User: The target is a Peptidase S12 Pab87-related C-terminal domain-containing protein from Pseudoxanthomonas, possibly just one domain of it, and the binder is a nanobody.

Target sequence: MRLPASLLLAATLCALPWHVAAQAAPDQGVLISQDTLDGYTGRYLTPDRLALRVWREGSVLKLQPDGGAPTTLIADSETTFHTSGGAARVEFAFDAADQVSHLLLVQGGATVKALRQQ

Starting design: QVQLVESGGALVQPGGSLRLSCAASGFTVSDYPMRWYRQAPGKEREWVATIFPGFGFTAYEDSVKGRFTISRDDARNTVYLQMNSLKPEDTAVYYCAKADDYDDLSDEGQSWGQGTQVTVSS

Here is the predicted structure of the unmutated complex.
Amino acid sequence: MRLPASLLLAATLCALPWHVAAQAAPDQGVLISQDTLDGYTGRYLTPDRLALRVWREGSVLKLQPDGGAPTTLIADSETTFHTSGGAARVEFAFDAADQVSHLLLVQGGATVKALRQQ
Amino acid sequence: QVQLVESGGALVQPGGSLRLSCAASGFTVSDYPMRWYRQAPGKEREWVATIFPGFGFTAYEDSVKGRFTISRDDARNTVYLQMNSLKPEDTAVYYCAKADDYDDLSDEGQSWGQGTQVTVSS
Repeated sequence: MRLPASLLLAATLCALPWHVAAQAAPDQGVLISQDTLDGYTGRYLTPDRLALRVWREGSVLKLQPDGGAPTTLIADSETTFHTSGGAARVEFAFDAADQVSHLLLVQGGATVKALRQQ
Repeated sequence: QVQLVESGGALVQPGGSLRLSCAASGFTVSDYPMRWYRQAPGKEREWVATIFPGFGFTAYEDSVKGRFTISRDDARNTVYLQMNSLKPEDTAVYYCAKADDYDDLSDEGQSWGQGTQVTVSS
């Protein structure tokens, strides 16, 4: 005769996660030389008279609108950056003398141009 | 269809406060520069404040800095102008605008509301 008890115990089902979700990588950006970053520093002014200050802290740039809080610019290339949190992009652009002449603040359906001040 | 509706204009005493609202439809306010302008009787419309897309950087005309604050509620698709320490020279019709062209402040390439009257008098 015949079968052992059909009930082996209800095995505790350890539900392992079916998929390992990719963990978001820290937003580190590309390393840019301090000489290159220093070339972008200064004041920038939009047609709407928004003044933006750009300065370097160590290996990153900071951007601060007049009256607002500073944010960190994280490099995507030698000339393109995104803001921490990823809401906007900043592109530095040059004149015919190879000097930074303006930046473009890009997000959504709009691009905002800010001219470098002396 | 883009539509901008201003509200909150009132008669107020000097030193008082008001908050103007601009309810937007047909676009997302966080995607475009949004601006306040004002026009006093017999004067040209003048720029007052801008809130920029995304991060919401702000800019102000010099005479209102420290007194006025532009802000945005993305969930309500609404732009605000908080006006404090109001002065008689702030008396004007206030207009909300959606900017499509940010290279200058001309009326060309902007969509406008109908305006709301602010009167500051004792």

How does this design sit on the target?

Model: The predictions give it no reliable placement, so its contacts can't be named. Every structure and effect on binding discussed here is computed, not measured. Residues are numbered sequentially along each chain, not by an antibody scheme, and each candidate is compared with the parent, the best design so far.

User: What does P53R do in the binder's CDR2?

Model: Pro53 has no assignable partner, and replacing it with arginine is expected to hurt. The candidate's placement is also uncertain, so contacts can't explain why. The starting design remains the parent.

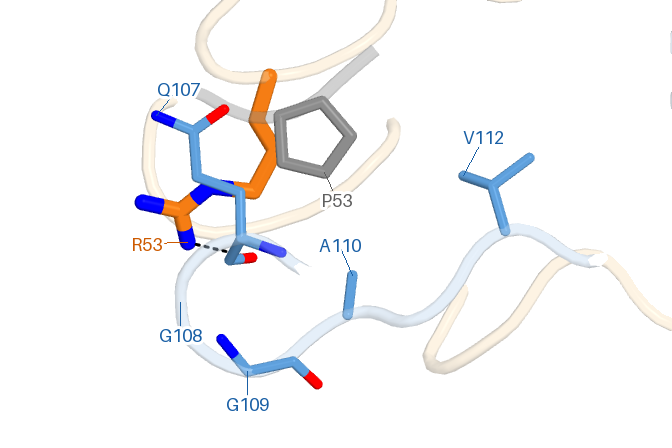
P53R, with the old side chain in gray, the new one in orange, and target Gln107, Gly108, Gly109, Ala110 and Val112 in blue. In every panel, a dashed line is a polar contact in that particular model; a bond that most other predictions lack is treated as absent in the text.

User: And F57W, in the same loop, where Phe57 has no defined contacts either?

Model: Computed binding goes up sharply, and this becomes the parent. The nanobody now takes a definite position, with its Trp57 against target Leu50, Leu52, Pro65 and Leu105. The broad indole ring probably covers this hydrophobic patch of strand residues well enough to anchor the loop.

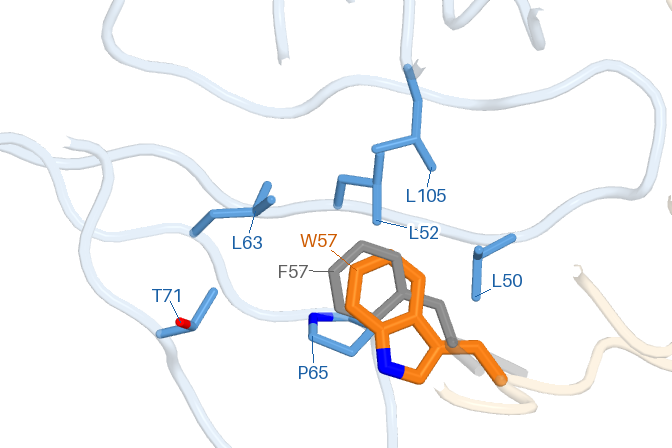
F57W beside target Leu50, Leu52, Leu63, Pro65 and Leu105.

User: Binder Phe55 rests on Ala87, in a target loop. What happens with F55Y?

Model: Predicted binding is about the same. Tyr55 keeps that contact and hydrogen-bonds to target Thr83. In CDR3, binder Tyr102 takes over backbone bonding to target Thr111 from binder Asp101 and Asp103. A new hydrogen bond may only repay the cost of taking a hydroxyl out of water. Phe55 stays.

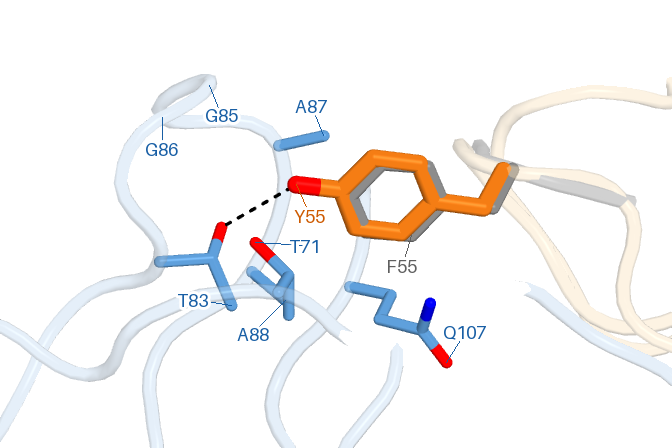
F55Y near target Thr83, Ala87 and Ala88.

User: In CDR3, binder Asp101 makes a backbone-to-backbone hydrogen bond with target Thr111. How about D101E?

Model: Computed binding hardly moves, and the substitution is not kept. Glu101 has no consistent contact with the target, which suggests that this particular bond is dispensable.

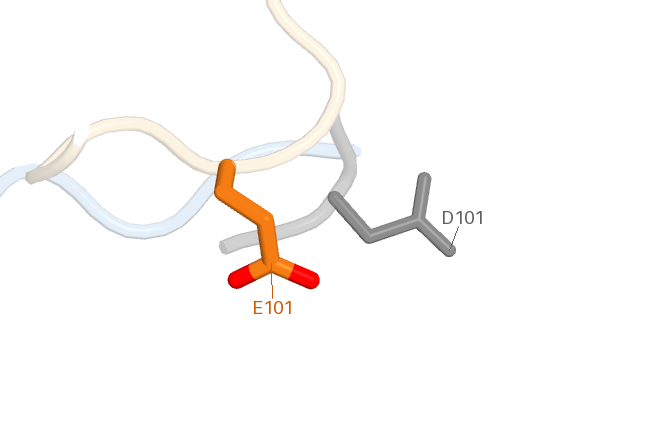
D101E, with the old binder overlaid on the new pose and no target residue near enough to draw.

User: Binder Pro33, in CDR1, touches target Ala110. What does P33L do?

Model: It is predicted to stabilize the complex greatly, and joins Trp57 in the parent. Leu33 reaches target Val112, while binder Tyr102 settles against target Ala110 and Val112. Binder Tyr32 and Asp101 lose contacts, but binder Asp103 also moves away from the like charge of target Asp48. A good nonpolar match between leucine and valine is a likely reason, though the surrounding shifts may contribute.

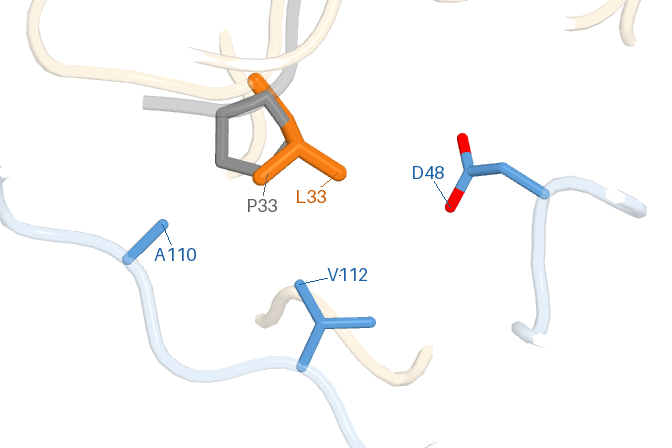
P33L with target Asp48, Ala110 and Val112.

User: Binder Pro53 now lies against target Gln107 and Ala110. What about P53N?

Model: That candidate is a poorer predicted binder, so proline stays. Asn53 trades the packing for hydrogen bonds with target Gln107. These apparently don't make up for proline's nonpolar contact or its stiffening of the loop.

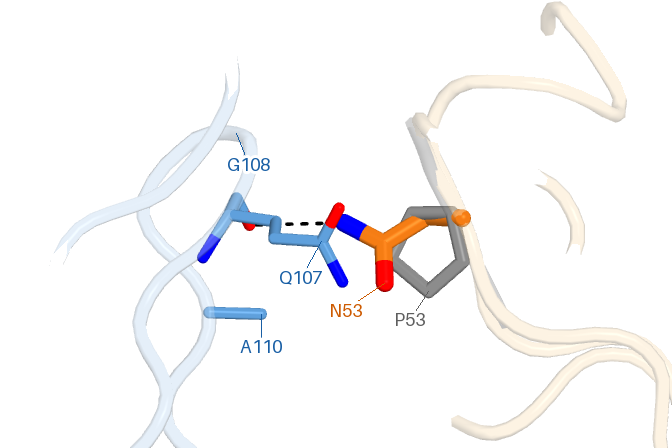
P53N beside target Gln107, Gly108 and Ala110.

User: And P53L, replacing the same proline?

Model: Computed binding goes down, and the parent stands. Leu53 still touches target Gln107 and Ala110, but binder Leu33 comes off target Val112. The bulkier side chain may disturb the fit of the neighboring loop.

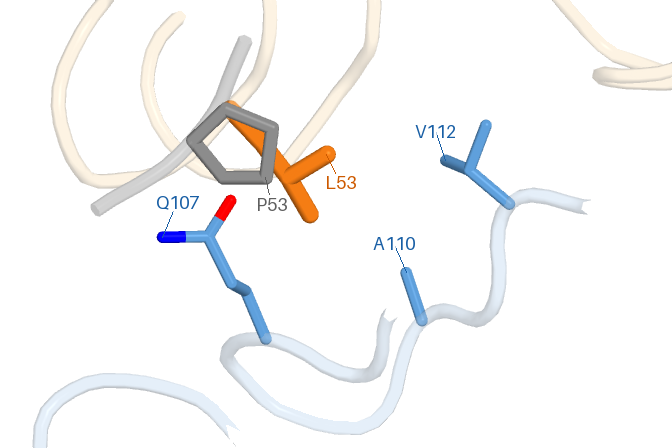
P53L beside target Gln107, Ala110 and Val112.

User: What does L33F do, given that binder Leu33 sits on target Val112?

Model: It is predicted to destabilize the complex, so leucine is retained. Phe33 touches both Ala110 and Val112 of the target, and binder Ala59 gains contact with target Asp48. The contacts alone don't explain the decline, though a rigid ring may fit this spot less comfortably.

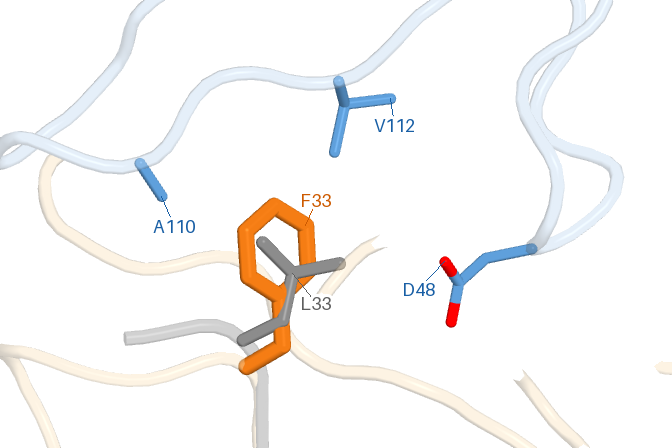
L33F with target Asp48, Ala110 and Val112.

User: In CDR2, binder Phe52 nestles among target Thr46, Asp48, Leu50 and Val112. How does F52Y fare?

Model: Predicted binding is essentially level. Tyr52 hydrogen-bonds to target Thr46 and keeps the packing, except against target Asp48. The ring common to both residues seems to do the work, and Phe52 stays.

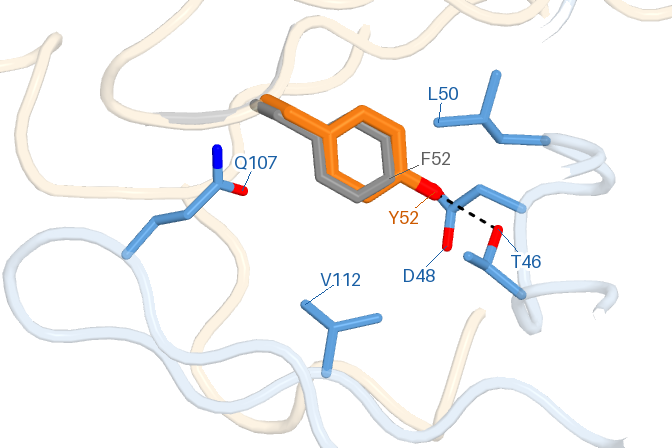
F52Y among target Thr46, Asp48, Leu50 and Val112.

User: What about F52S at that same site?

Model: It is expected to hurt badly and is dropped. Ser52 only grazes target Gln107, and binder Leu33 loses target Val112. Serine is probably too small and polar to fill the ring's place or support the packing next to it.

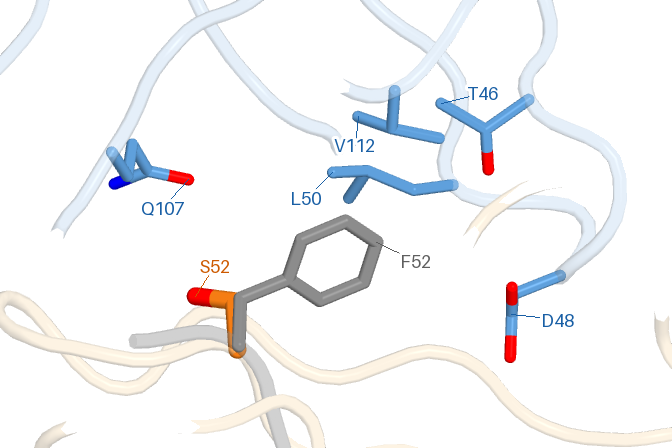
F52S with target Thr46, Asp48, Leu50, Gln107 and Val112.

User: In this parent, binder Trp57 contacts target Leu50, Leu52, Pro65, Leu105 and Gln107. What does W57Y give?

Model: A much poorer predicted binder, so tryptophan remains. Tyr57 keeps target Leu50, Pro65 and Leu105 but misses the others, and binder Leu33 again leaves target Val112. A single ring likely covers too little of the patch, and its hydroxyl offers little to leucines.

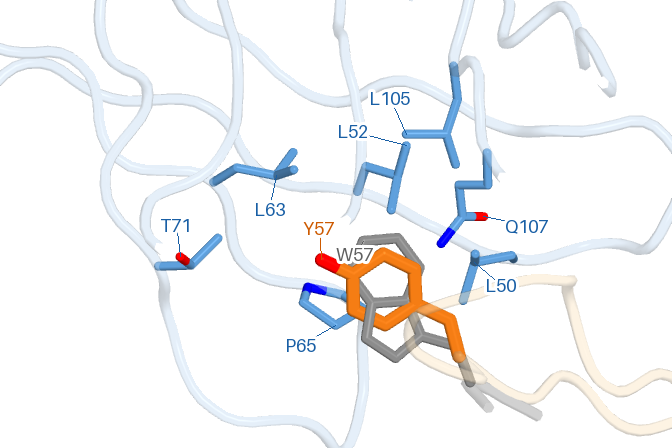
W57Y against target Leu50, Leu52, Pro65, Leu105 and Gln107.

User: Binder Tyr102, in CDR3, lies along target Ala110, Thr111 and Val112. What happens with Y102S?

Model: Computed binding goes up, and the parent now carries Leu33, Trp57 and Ser102. In place of the ring's packing, Ser102 makes a backbone-to-backbone hydrogen bond with target Thr111. Since that bond doesn't use the side chain, serine's advantage may be its small size, which would let the loop lie more easily against the target strand.

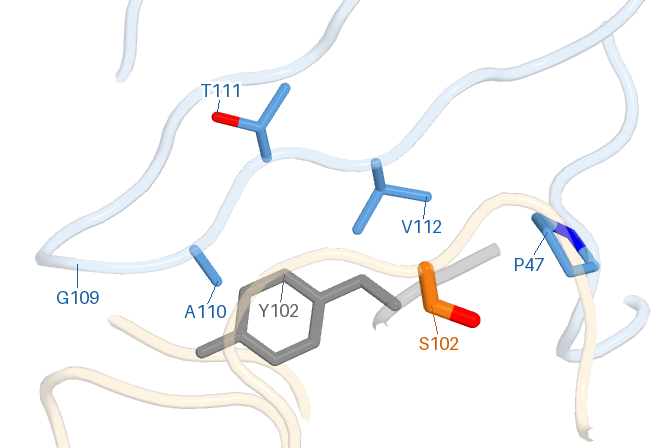
Y102S alongside target Ala110, Thr111 and Val112.

User: Binder Phe52 still meets target Thr46, Asp48, Leu50 and Val112. How about F52L?

Model: The substitution is expected to hurt and is left out. The binder's new leucine holds target Leu50 and Val112 but not Thr46 or Asp48. Being hydrophobic seems to meet only part of the need, with an aromatic ring required to span the site.

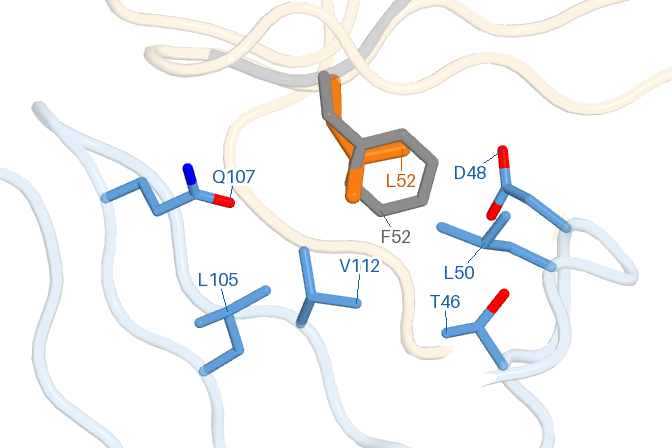
F52L among target Thr46, Asp48, Leu50 and Val112.

User: And S102L, where binder Ser102 pairs with the backbone of target Thr111?

Model: It is predicted to destabilize the complex, so serine stays. Leu102 leans on target Ala110 and Thr111, but the backbone bond is gone, as is one between binder Asp31 and target Gly109. As with tyrosine, bulk here may hinder a close approach of the main chains.

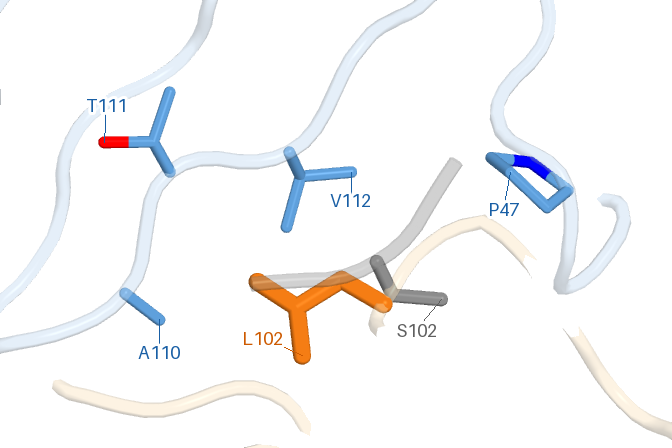
S102L alongside target Ala110, Thr111 and Val112.

User: In the parent, Asp31 of CDR1 has that backbone bond to target Gly109. What does D31E do?

Model: Computed binding is practically unchanged. Glu31 makes the same bond, which plausibly doesn't depend on the length of the acidic side chain. The parent keeps Asp31.

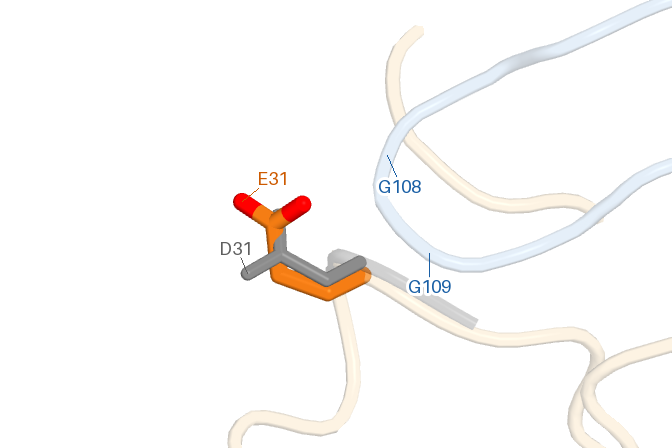
D31E near target Gly108 and Gly109.

User: What if L33P restores the original proline, where binder Leu33 contacts target Val112?

Model: Computed binding goes down steeply, and leucine stays. Pro33 touches target Ala110 instead of Val112. This mirrors the earlier substitution and suggests that leucine's fit against the valine still matters with serine at binder position 102.

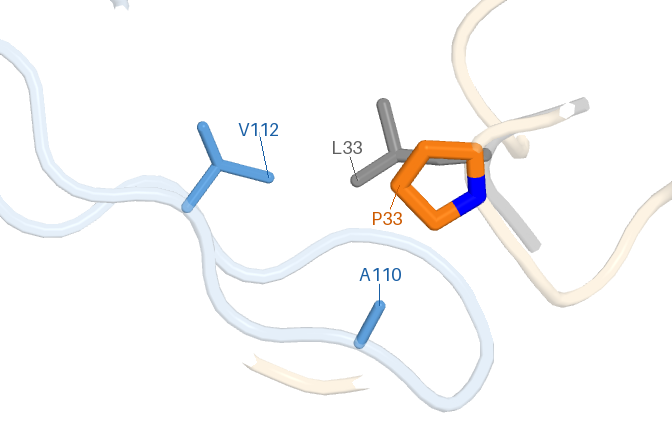
L33P with target Ala110 and Val112.

User: The binder's own Leu105, in CDR3, rests against target Pro47 and Asp48. What about L105N?

Model: It is expected neither to help nor to hurt, so the parent is unchanged. Asn105 merely brushes target Pro47, which implies that the leucine's contact with this loop contributes little.

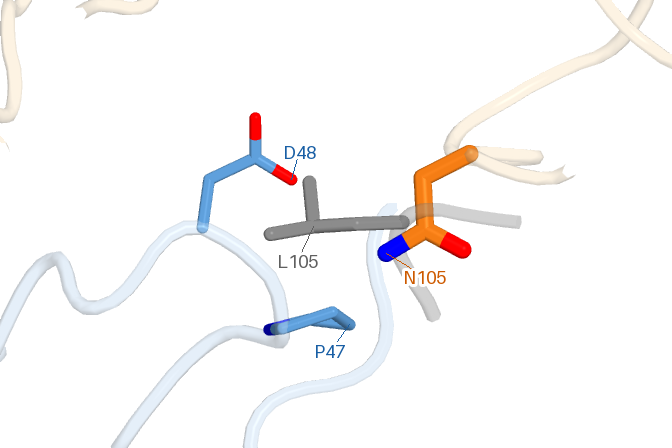
The binder's L105N near target Pro47 and Asp48.

User: How does S102T fare, given binder Ser102's backbone bond to target Thr111?

Model: It is about as good a predicted binder as the parent, which keeps serine. Thr102 hydrogen-bonds to the backbone of target Thr111, while binder Leu105 slips off target Pro47. Either small polar residue seems to suit the position.

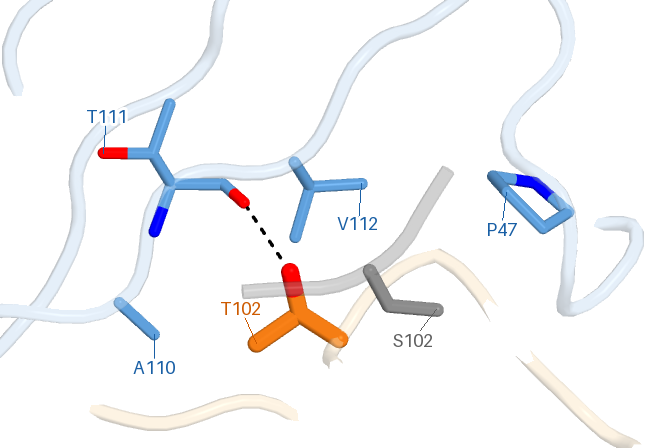
S102T with target Pro47, Ala110, Thr111 and Val112.

User: Binder Trp57 now covers target Leu50, Leu52, Leu63, Pro65 and Leu105. What does W57F do?

Model: It is predicted to destabilize the complex severely and is not adopted. Phe57 touches target Leu50, Pro65 and Gly68, giving up target Leu52, Leu63 and Leu105. Phenylalanine has no hydroxyl, so the shortcoming it shares with tyrosine is most likely ring size.

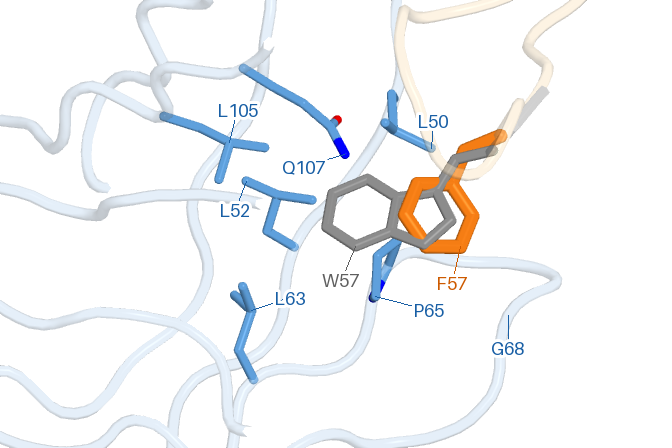
W57F against target Leu50, Leu52, Leu63, Pro65, Gly68 and Leu105.

User: Which design is best overall?

Model: The one carrying P33L/F57W/Y102S. It is a far better predicted binder than the starting design, and its interface is modelled with confidence.

Final sequence: QVQLVESGGALVQPGGSLRLSCAASGFTVSDYLMRWYRQAPGKEREWVATIFPGFGWTAYEDSVKGRFTISRDDARNTVYLQMNSLKPEDTAVYYCAKADDSDDLSDEGQSWGQGTQVTVSS

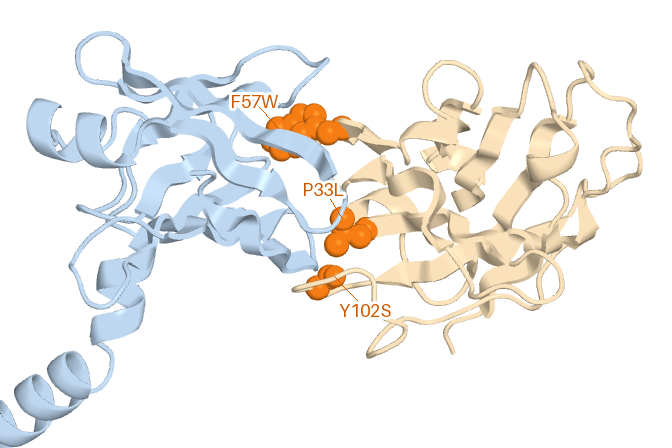
The whole final complex, with the target in pale blue, the binder in pale orange and the side chains changed by P33L/F57W/Y102S as orange spheres.

User: What does this target want from a binder?

Model: The predictions favor well-fitted hydrophobic side chains on its strands, chiefly at three binder positions. Position 57 wants tryptophan, to cover target Leu50, Leu52, Leu63, Pro65 and Leu105. Position 52 wants phenylalanine or tyrosine, to span target Thr46, Leu50 and Val112. Position 33 wants leucine, against that same valine.

They also favor proline at binder position 53, next to target Gln107, and a small polar residue, serine or threonine, at 102. In the final model, binder Asp100 and Ser102 pair with the backbone of target Thr111, and binder Asp31 with that of target Gly109. Target Asp48 forms a salt bridge with binder Arg35 and a hydrogen bond with binder Thr50, and touches the binder's framework Trp47, although no candidate tests those three positions.

The predictions argue against a smaller ring at binder position 57, losing the ring at 52, proline or phenylalanine at 33, replacing the proline at 53, and bulk at 102. They are indifferent to the substitutions tried at binder positions 31, 55, 101 and 105. Overall, they reward a side chain of the appropriate size and shape more than an extra contact or hydrogen bond.